Q: The target is an RES domain-containing protein from Cytophagales, possibly just one domain of it: MLVYRLYKSTYIADPLSAEGARRAGGRWNPKGYPILYTSATPELALLEILAHLNPAYIPAFHLLVLDIPDVARNVSMQELPADWEHDSHYETLQTYLIDWLRHPGELAVSVPSAIVTRSANILLHTLHPDFHDLVRIVENEPFRIDSRLISP

The starting design is a 92-residue minibinder: MKLRAKADPENEKYGNITIYDEDDNETEGPYLFAEDYILAERDGDVLVFKREGDELVAVADDEDEVDDIVDDLISRGLLDPDEYYSFFFDRW

In silico complex, binder last:
Amino acid sequence: MLVYRLYKSTYIADPLSAEGARRAGGRWNPKGYPILYTSATPELALLEILAHLNPAYIPAFHLLVLDIPDVARNVSMQELPADWEHDSHYETLQTYLIDWLRHPGELAVSVPSAIVTRSANILLHTLHPDFHDLVRIVENEPFRIDSRLISP
Amino acid sequence: MKLRAKADPENEKYGNITIYDEDDNETEGPYLFAEDYILAERDGDVLVFKREGDELVAVADDEDEVDDIVDDLISRGLLDPDEYYSFFFDRW
């Protein structure tokens, strides 16, 4: 299946690097876990970047398209609190998948997007033993965000 | 390594920084101002500069040194962690 990630072009030498999630943490991982965040659609990958983009500083981006095995593990919104996407749950979600983060039995986990809750983001564990054998780069091309999408 | 820099604008929260190495090679990147520090991106790494007279001089250039300064600023309420991590890293 195809998954999509917009990333800063300064990381072109290692497009599968999960240094952002390792250094900063993410919604579904605390600091120290090199989880590669992707989206099920390119439009969702764009929305994920736009949600946190500082209009005073717009870096150059690349669109990464990966081909991965079908994802067998999914986090359902039914197993999450009703307002799980609210910022008050951010730290709680960071440890929600802690057993997987520490001992990746699966390459990938599908999670709901906090921005478009009916859409999915796909988490890839870069420390999974088969990561480099199962994840194939299909495209890695410069991507320009349309200026009409950037708040003046 | 002796890194020196020039910020444009000089007195704003955000801007562009030009970083000079010992061989006068230039790199450009974004900066974020926090307290007396300028936090800057160079080739995907975060560096910390401080004003020393008329110049910006690097005071931290490795991950552990940068994290020590950033964590201190965050613990003192002088830097918003959401702002810092969103500015320099792809936060999800």

How does it sit?

A: All structures and binding effects here are computed, not measured. The binder's first helix faces the target's Arg22 and Arg23 with acidic side chains. Its second helix lays aromatic rings against target Ala24 and Tyr57, and its tail reaches target Tyr37 and Glu48.

Q: Binder Asp67 and Asp90 form salt bridges with target Arg23 and Arg5, respectively. Do Asp67 to Ser and Asp90 to Asn together gain or lose affinity?

A: They lose predicted affinity, and no reliable pose emerges. Both remove a negative charge facing an arginine, but their effects cannot be separated.

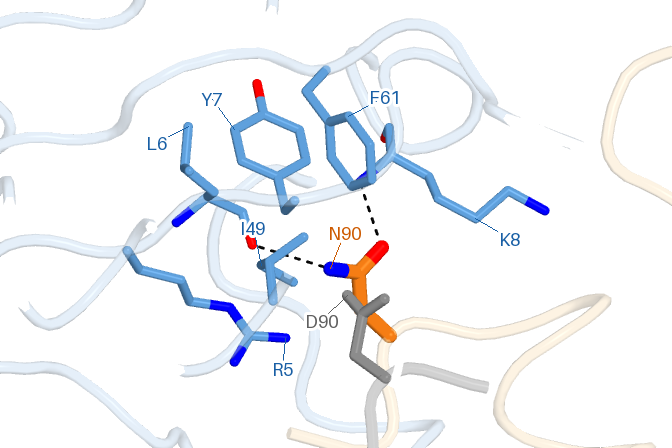
Asp90 to Asn near target Arg5 and Lys8, with the old side chain gray, the new one orange and target residues blue. Only one of the repeated predictions is pictured each time, with dashes for its possible hydrogen bonds; the description keeps to bonds found in a majority of the models.

Q: Consider Tyr85 to Phe, in the binder's second helix. The tyrosine rests on target Ala24 and Lys31 and hydrogen-bonds to the lysine. Does this raise, lower or preserve binding?

A: It lowers predicted binding. Phenylalanine keeps only Ala24, so the hydroxyl probably secures Lys31. Binder Glu41 also trades its salt bridge with target Lys8 for a hydrogen bond to Thr10.

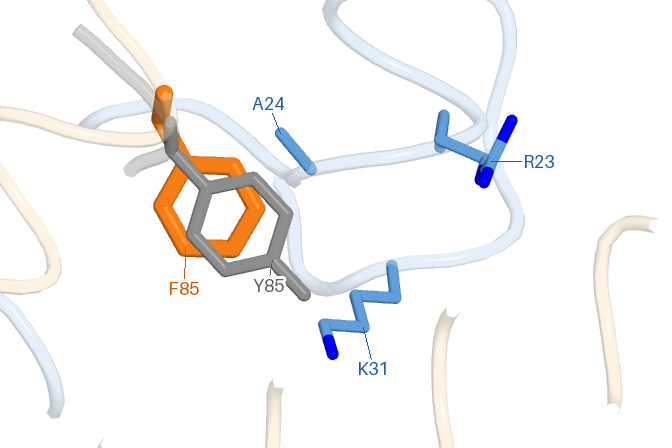
Tyr85 to Phe beside target Arg23, Ala24 and Lys31.

Q: Binder Phe87 touches target Tyr57. The terminal Trp92 lies against target Tyr37, Glu48 and Asn121, and its backbone hydrogen-bonds to Arg27 and Tyr90. Would Phe87 to Met with Trp92 to Ile outcompete the running best?

A: No, it is expected to lose, and its placement is uncertain. Losing two rings may cost packing, though either mutation could be responsible.

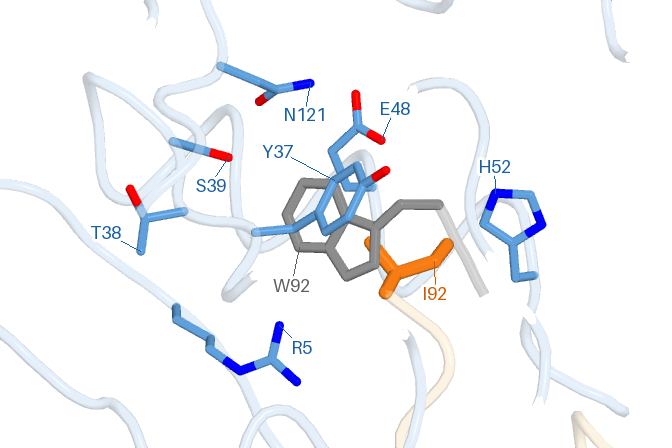
Trp92 to Ile near target Tyr37, Glu48 and Asn121.

Q: Binder Gly44, in a loop, makes a backbone hydrogen bond to target Tyr11. Briefly: Gly44 to Leu and binding?

A: Essentially no predicted effect, so it is not kept. Leucine packs against target Thr10 and Tyr11, perhaps just offsetting the lost hydrogen bond. Binder Asp71 also pairs with target Lys31.

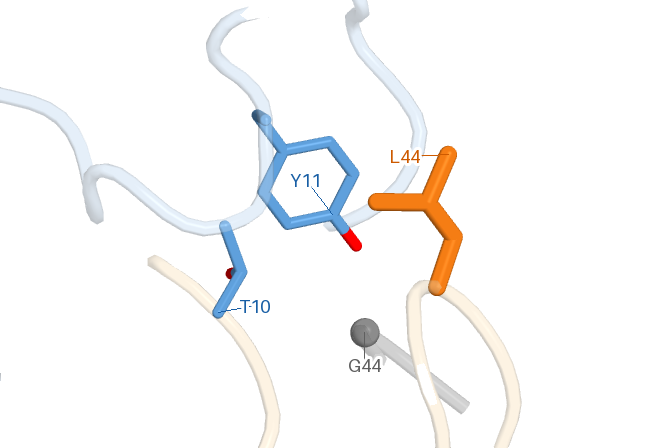
Gly44 to Leu beside target Thr10 and Tyr11.

Q: Binder Glu63, in the first helix, bridges target Arg22 and Arg23, close to Glu19. Is the binder worse after Glu63 to Arg plus Trp92 to Gln, which replaces that terminal ring?

A: Yes, it is predicted to bind far worse, with no dependable pose. A positive charge facing two arginines is a plausible cause, but it is not isolated.

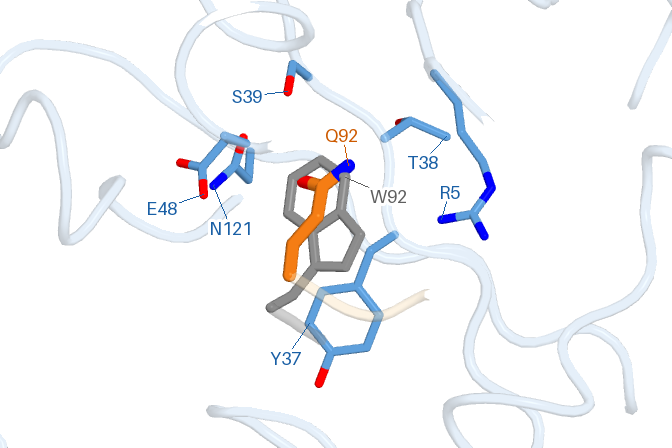
Trp92 to Gln near target Tyr37, Glu48 and Asn121.

Q: Binder Glu41, on a strand, pairs with target Lys8, while the tail's Arg91 touches and hydrogen-bonds to target Tyr90. Is affinity gained or lost with Glu41 to Arg and Arg91 to His?

A: Lost, by prediction, and the pose is unresolved. Arginine might repel Lys8, and the shorter histidine might miss Tyr90.

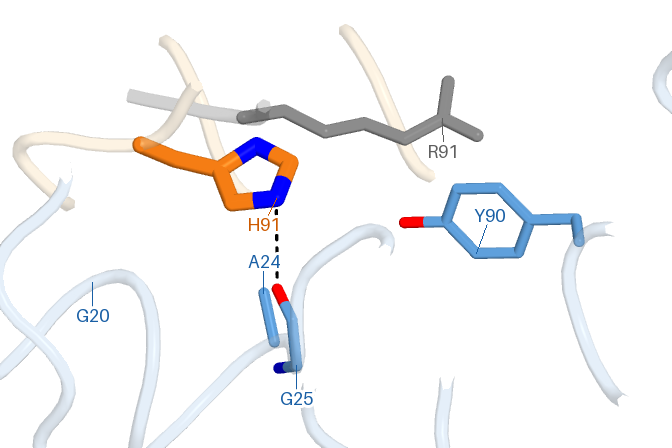
Arg91 to His near target Ala24, Gly25 and Tyr90.

Q: Consider Glu41 to Asp, shortening the partner of target Lys8, with Tyr84 to Arg, where the binder's second helix grazes target Arg23. What happens to binding?

A: Predicted binding drops sharply, leaving no trustworthy pose. Aspartate may fall short of the lysine, and the new arginine may repel Arg23.

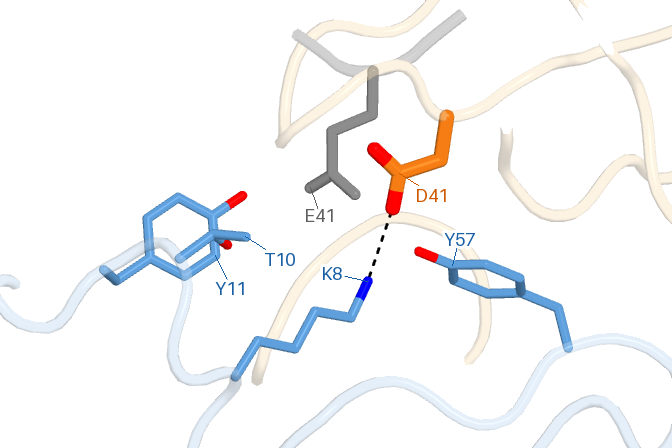
Glu41 to Asp near target Lys8, Tyr11 and Tyr57.

Q: Would Asp90 to Ile with Trp92 to Phe outcompete the running best? These replace the tail's salt bridge to target Arg5 and its ring against Tyr37, Glu48 and Asn121.

A: Yes, by a wide predicted margin, and this becomes the running best. Ile90 nestles against target Lys8, Ile49, His52 and Phe61. Phe92 keeps both backbone hydrogen bonds and touches target Tyr37, Glu48 and Ile49. Covering a largely nonpolar patch probably outweighs the salt bridge, though neither mutation can be credited alone.

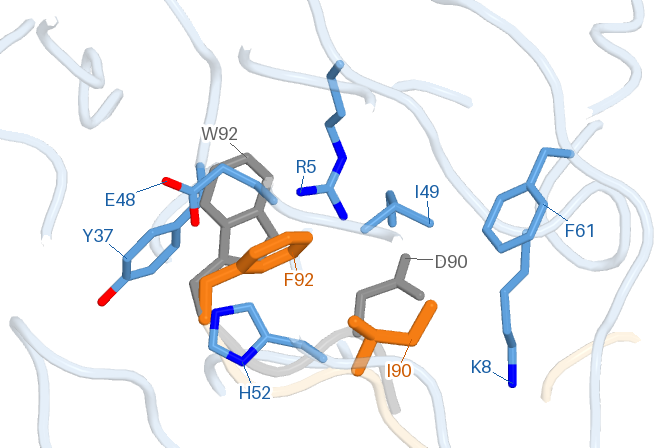
Asp90 to Ile and Trp92 to Phe among target Lys8, Tyr37, Ile49, His52 and Phe61.

Q: Binder Glu63 still bridges the two target arginines, and Arg91 now touches target Ala24, with a backbone hydrogen bond to His52. Briefly: Glu63 to Trp plus Arg91 to Thr?

A: They impair predicted binding. Tryptophan leans on Arg23 without any salt bridge, and threonine only brushes target Ala24, Gly25 and His52. Either loss could matter.

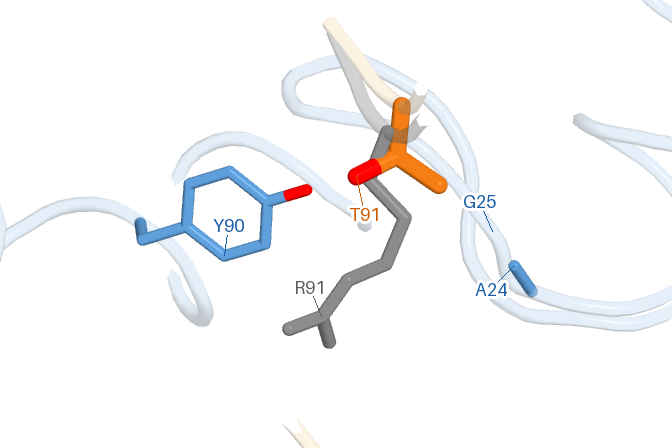
Arg91 to Thr near target Ala24, Gly25 and Tyr90.

Q: Binder Gly44 has its backbone bond to target Tyr11, and Phe92 touches Tyr37, Glu48 and Ile49. Is the binder worse after Gly44 to Leu and Phe92 to Trp?

A: No, it is predicted to bind better, and both carry forward. Leucine covers target Thr10 and Tyr11. Tryptophan spans target Tyr37, Thr38, Glu48 and Asn121, although binder Ile90 loses target Ile49. The added packing may help, but leucine was neutral earlier, and its share here is unknown.

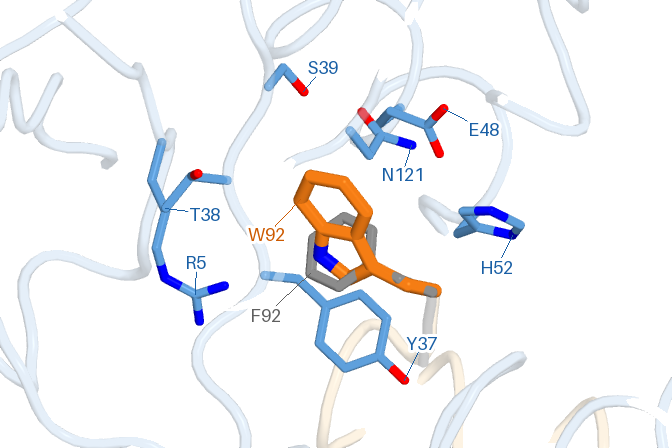
Phe92 to Trp near target Tyr37, Thr38, Glu48 and Asn121.

Q: Binder Glu41 now touches and hydrogen-bonds to target Tyr57 as well as pairing with Lys8. Does Glu41 to Asp alone gain or lose affinity?

A: It loses a great deal of predicted affinity. Aspartate scarcely reaches either partner, and binder Arg91 loses its bond to target His52. The charge is unchanged, so length appears to matter.

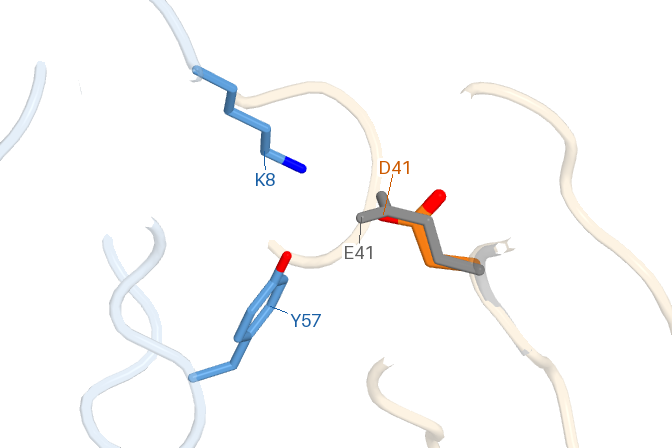
Glu41 to Asp beside target Lys8 and Tyr57.

Q: Consider Asp67 to Gln with Phe88 to Asn. The binder's aspartate pairs with target Arg23, and the phenylalanine's backbone hydrogen-bonds to target Lys8. Is binding raised, lowered or preserved?

A: It is greatly lowered in the prediction, with no credible pose. Neutralizing Asp67 again accompanies a loss, but Phe88 might also support the binder's own fold.

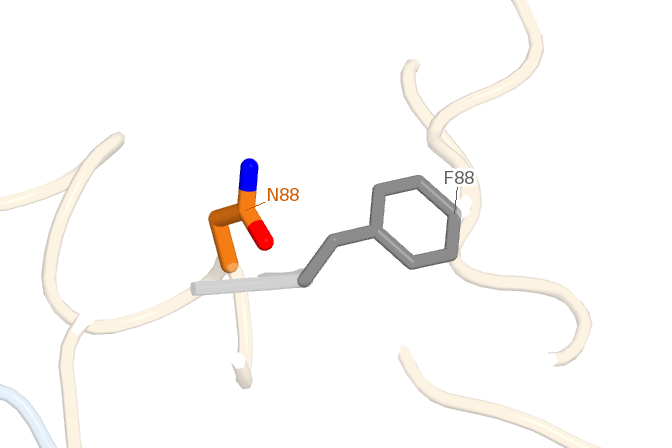
Phe88 to Asn, with no target residue close enough to be drawn.

Q: Binder Pro30, on a strand, touches target Tyr57, and Glu63 bridges Arg22 and Arg23. Would Pro30 to Ala with Glu63 to Arg outcompete the running best?

A: No, it is expected to fall far behind. Alanine still touches Tyr57, though binder Glu41 stops packing there. Arg63 pairs with target Glu19 but faces both arginines, probably a poor exchange.

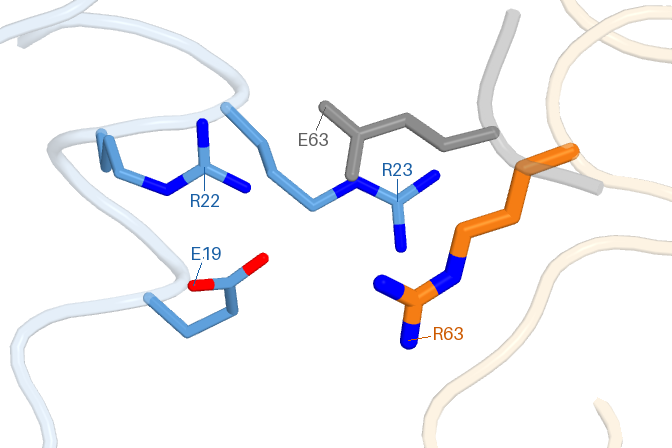
Glu63 to Arg among target Glu19, Arg22 and Arg23.

Q: Briefly: Glu63 to Lys, opposite those arginines, with Arg91 to Phe, where the binder touches target Ala24 and Gly25 and bonds to His52?

A: They badly impair predicted binding, and the pose shifts. Lysine pairs with target Glu19 but sits near Arg22, phenylalanine meets target Arg5, and binder Trp92 loses both backbone hydrogen bonds. Repulsion and a displaced tail may both contribute.

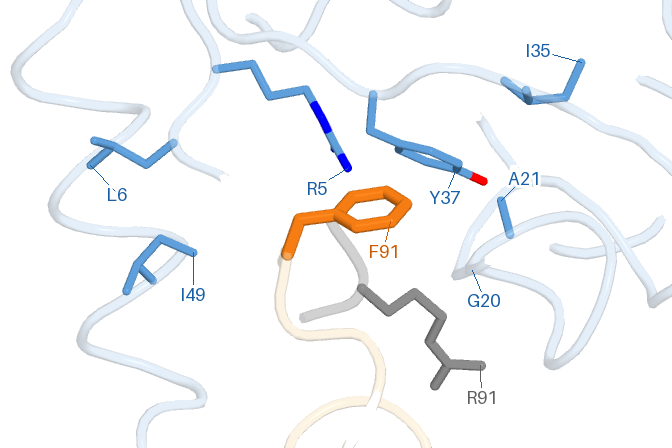
Arg91 to Phe near target Arg5 and Tyr37, with the old binder laid onto the new pose.

Q: Binder Trp92 contacts target Tyr37, Thr38, Glu48 and Asn121, with backbone bonds to Arg27 and Tyr90. Is the binder worse after Trp92 to Gln alone?

A: No, its predicted binding improves, making it the running best. Glutamine keeps only Tyr37. Binder Ile90 gains target Leu53, while Phe89 loses target Gly20. These contacts do not readily explain the gain, but in this background the ring appears dispensable.

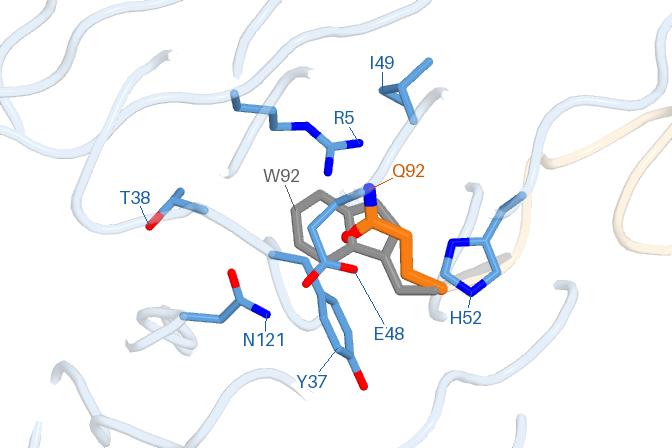
Trp92 to Gln near target Tyr37, Glu48 and His52.

Q: Binder Tyr84 only grazes target Arg23. Does Tyr84 to Ile gain or lose affinity?

A: It loses heavily in predicted affinity. Isoleucine makes no lasting target contact, binder Glu41 lets go of target Tyr57, and Ile90 loses target Leu53. The tyrosine's slight contact cannot explain this, so it may help position the second helix.

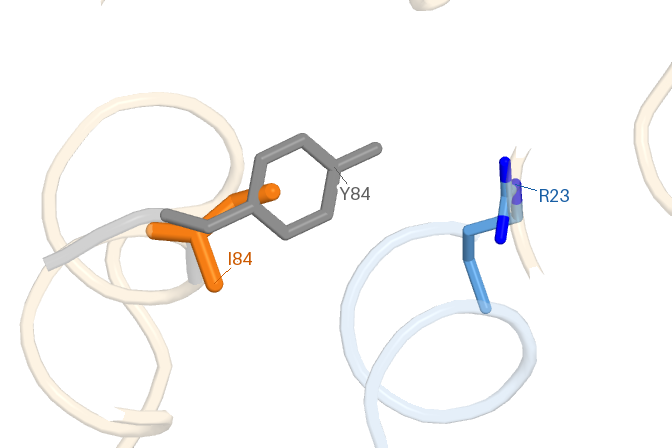
Tyr84 to Ile near target Arg23.

Q: Which design is best overall?

A: The one carrying Gly44 to Leu, Asp90 to Ile and Trp92 to Gln. It has a confidently modelled interface and is predicted to bind far better than the start: MKLRAKADPENEKYGNITIYDEDDNETEGPYLFAEDYILAERDLDVLVFKREGDELVAVADDEDEVDDIVDDLISRGLLDPDEYYSFFFIRQ

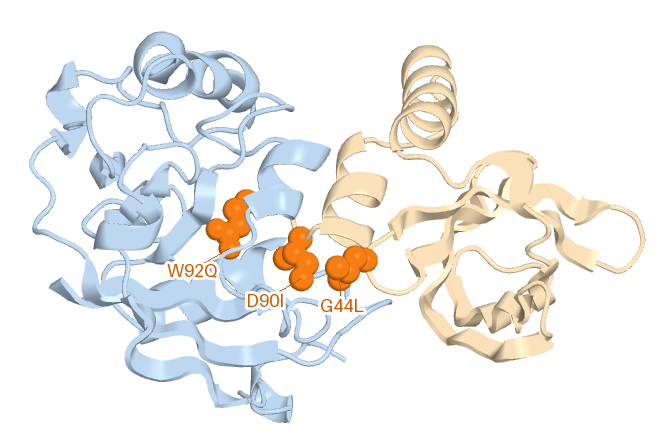
The final complex, with the target pale blue, the binder pale orange and side chains that differ from the start as orange spheres.

Q: What does this target want from a binder?

A: The predictions favor a full-length glutamate at binder position 41, reaching target Lys8 and Tyr57, and tyrosines at 84 and 85, the latter hydrogen-bonding to target Lys31. Single mutations support all three.

Paired mutations suggest acids at binder positions 63 and 67, facing target Arg22 and Arg23, a nonpolar side chain at 90 against target His52, Leu53 and Phe61, and arginine at 91. Binder Phe87 and Phe89 supply further packing, and leucine is tolerated at 44. Once Ile90 and Leu44 are present, glutamine is favored over tryptophan at 92.

The predictions argue against positive charge facing the target's arginines, shortening Glu41, and assuming that a residue with little target contact is free to change.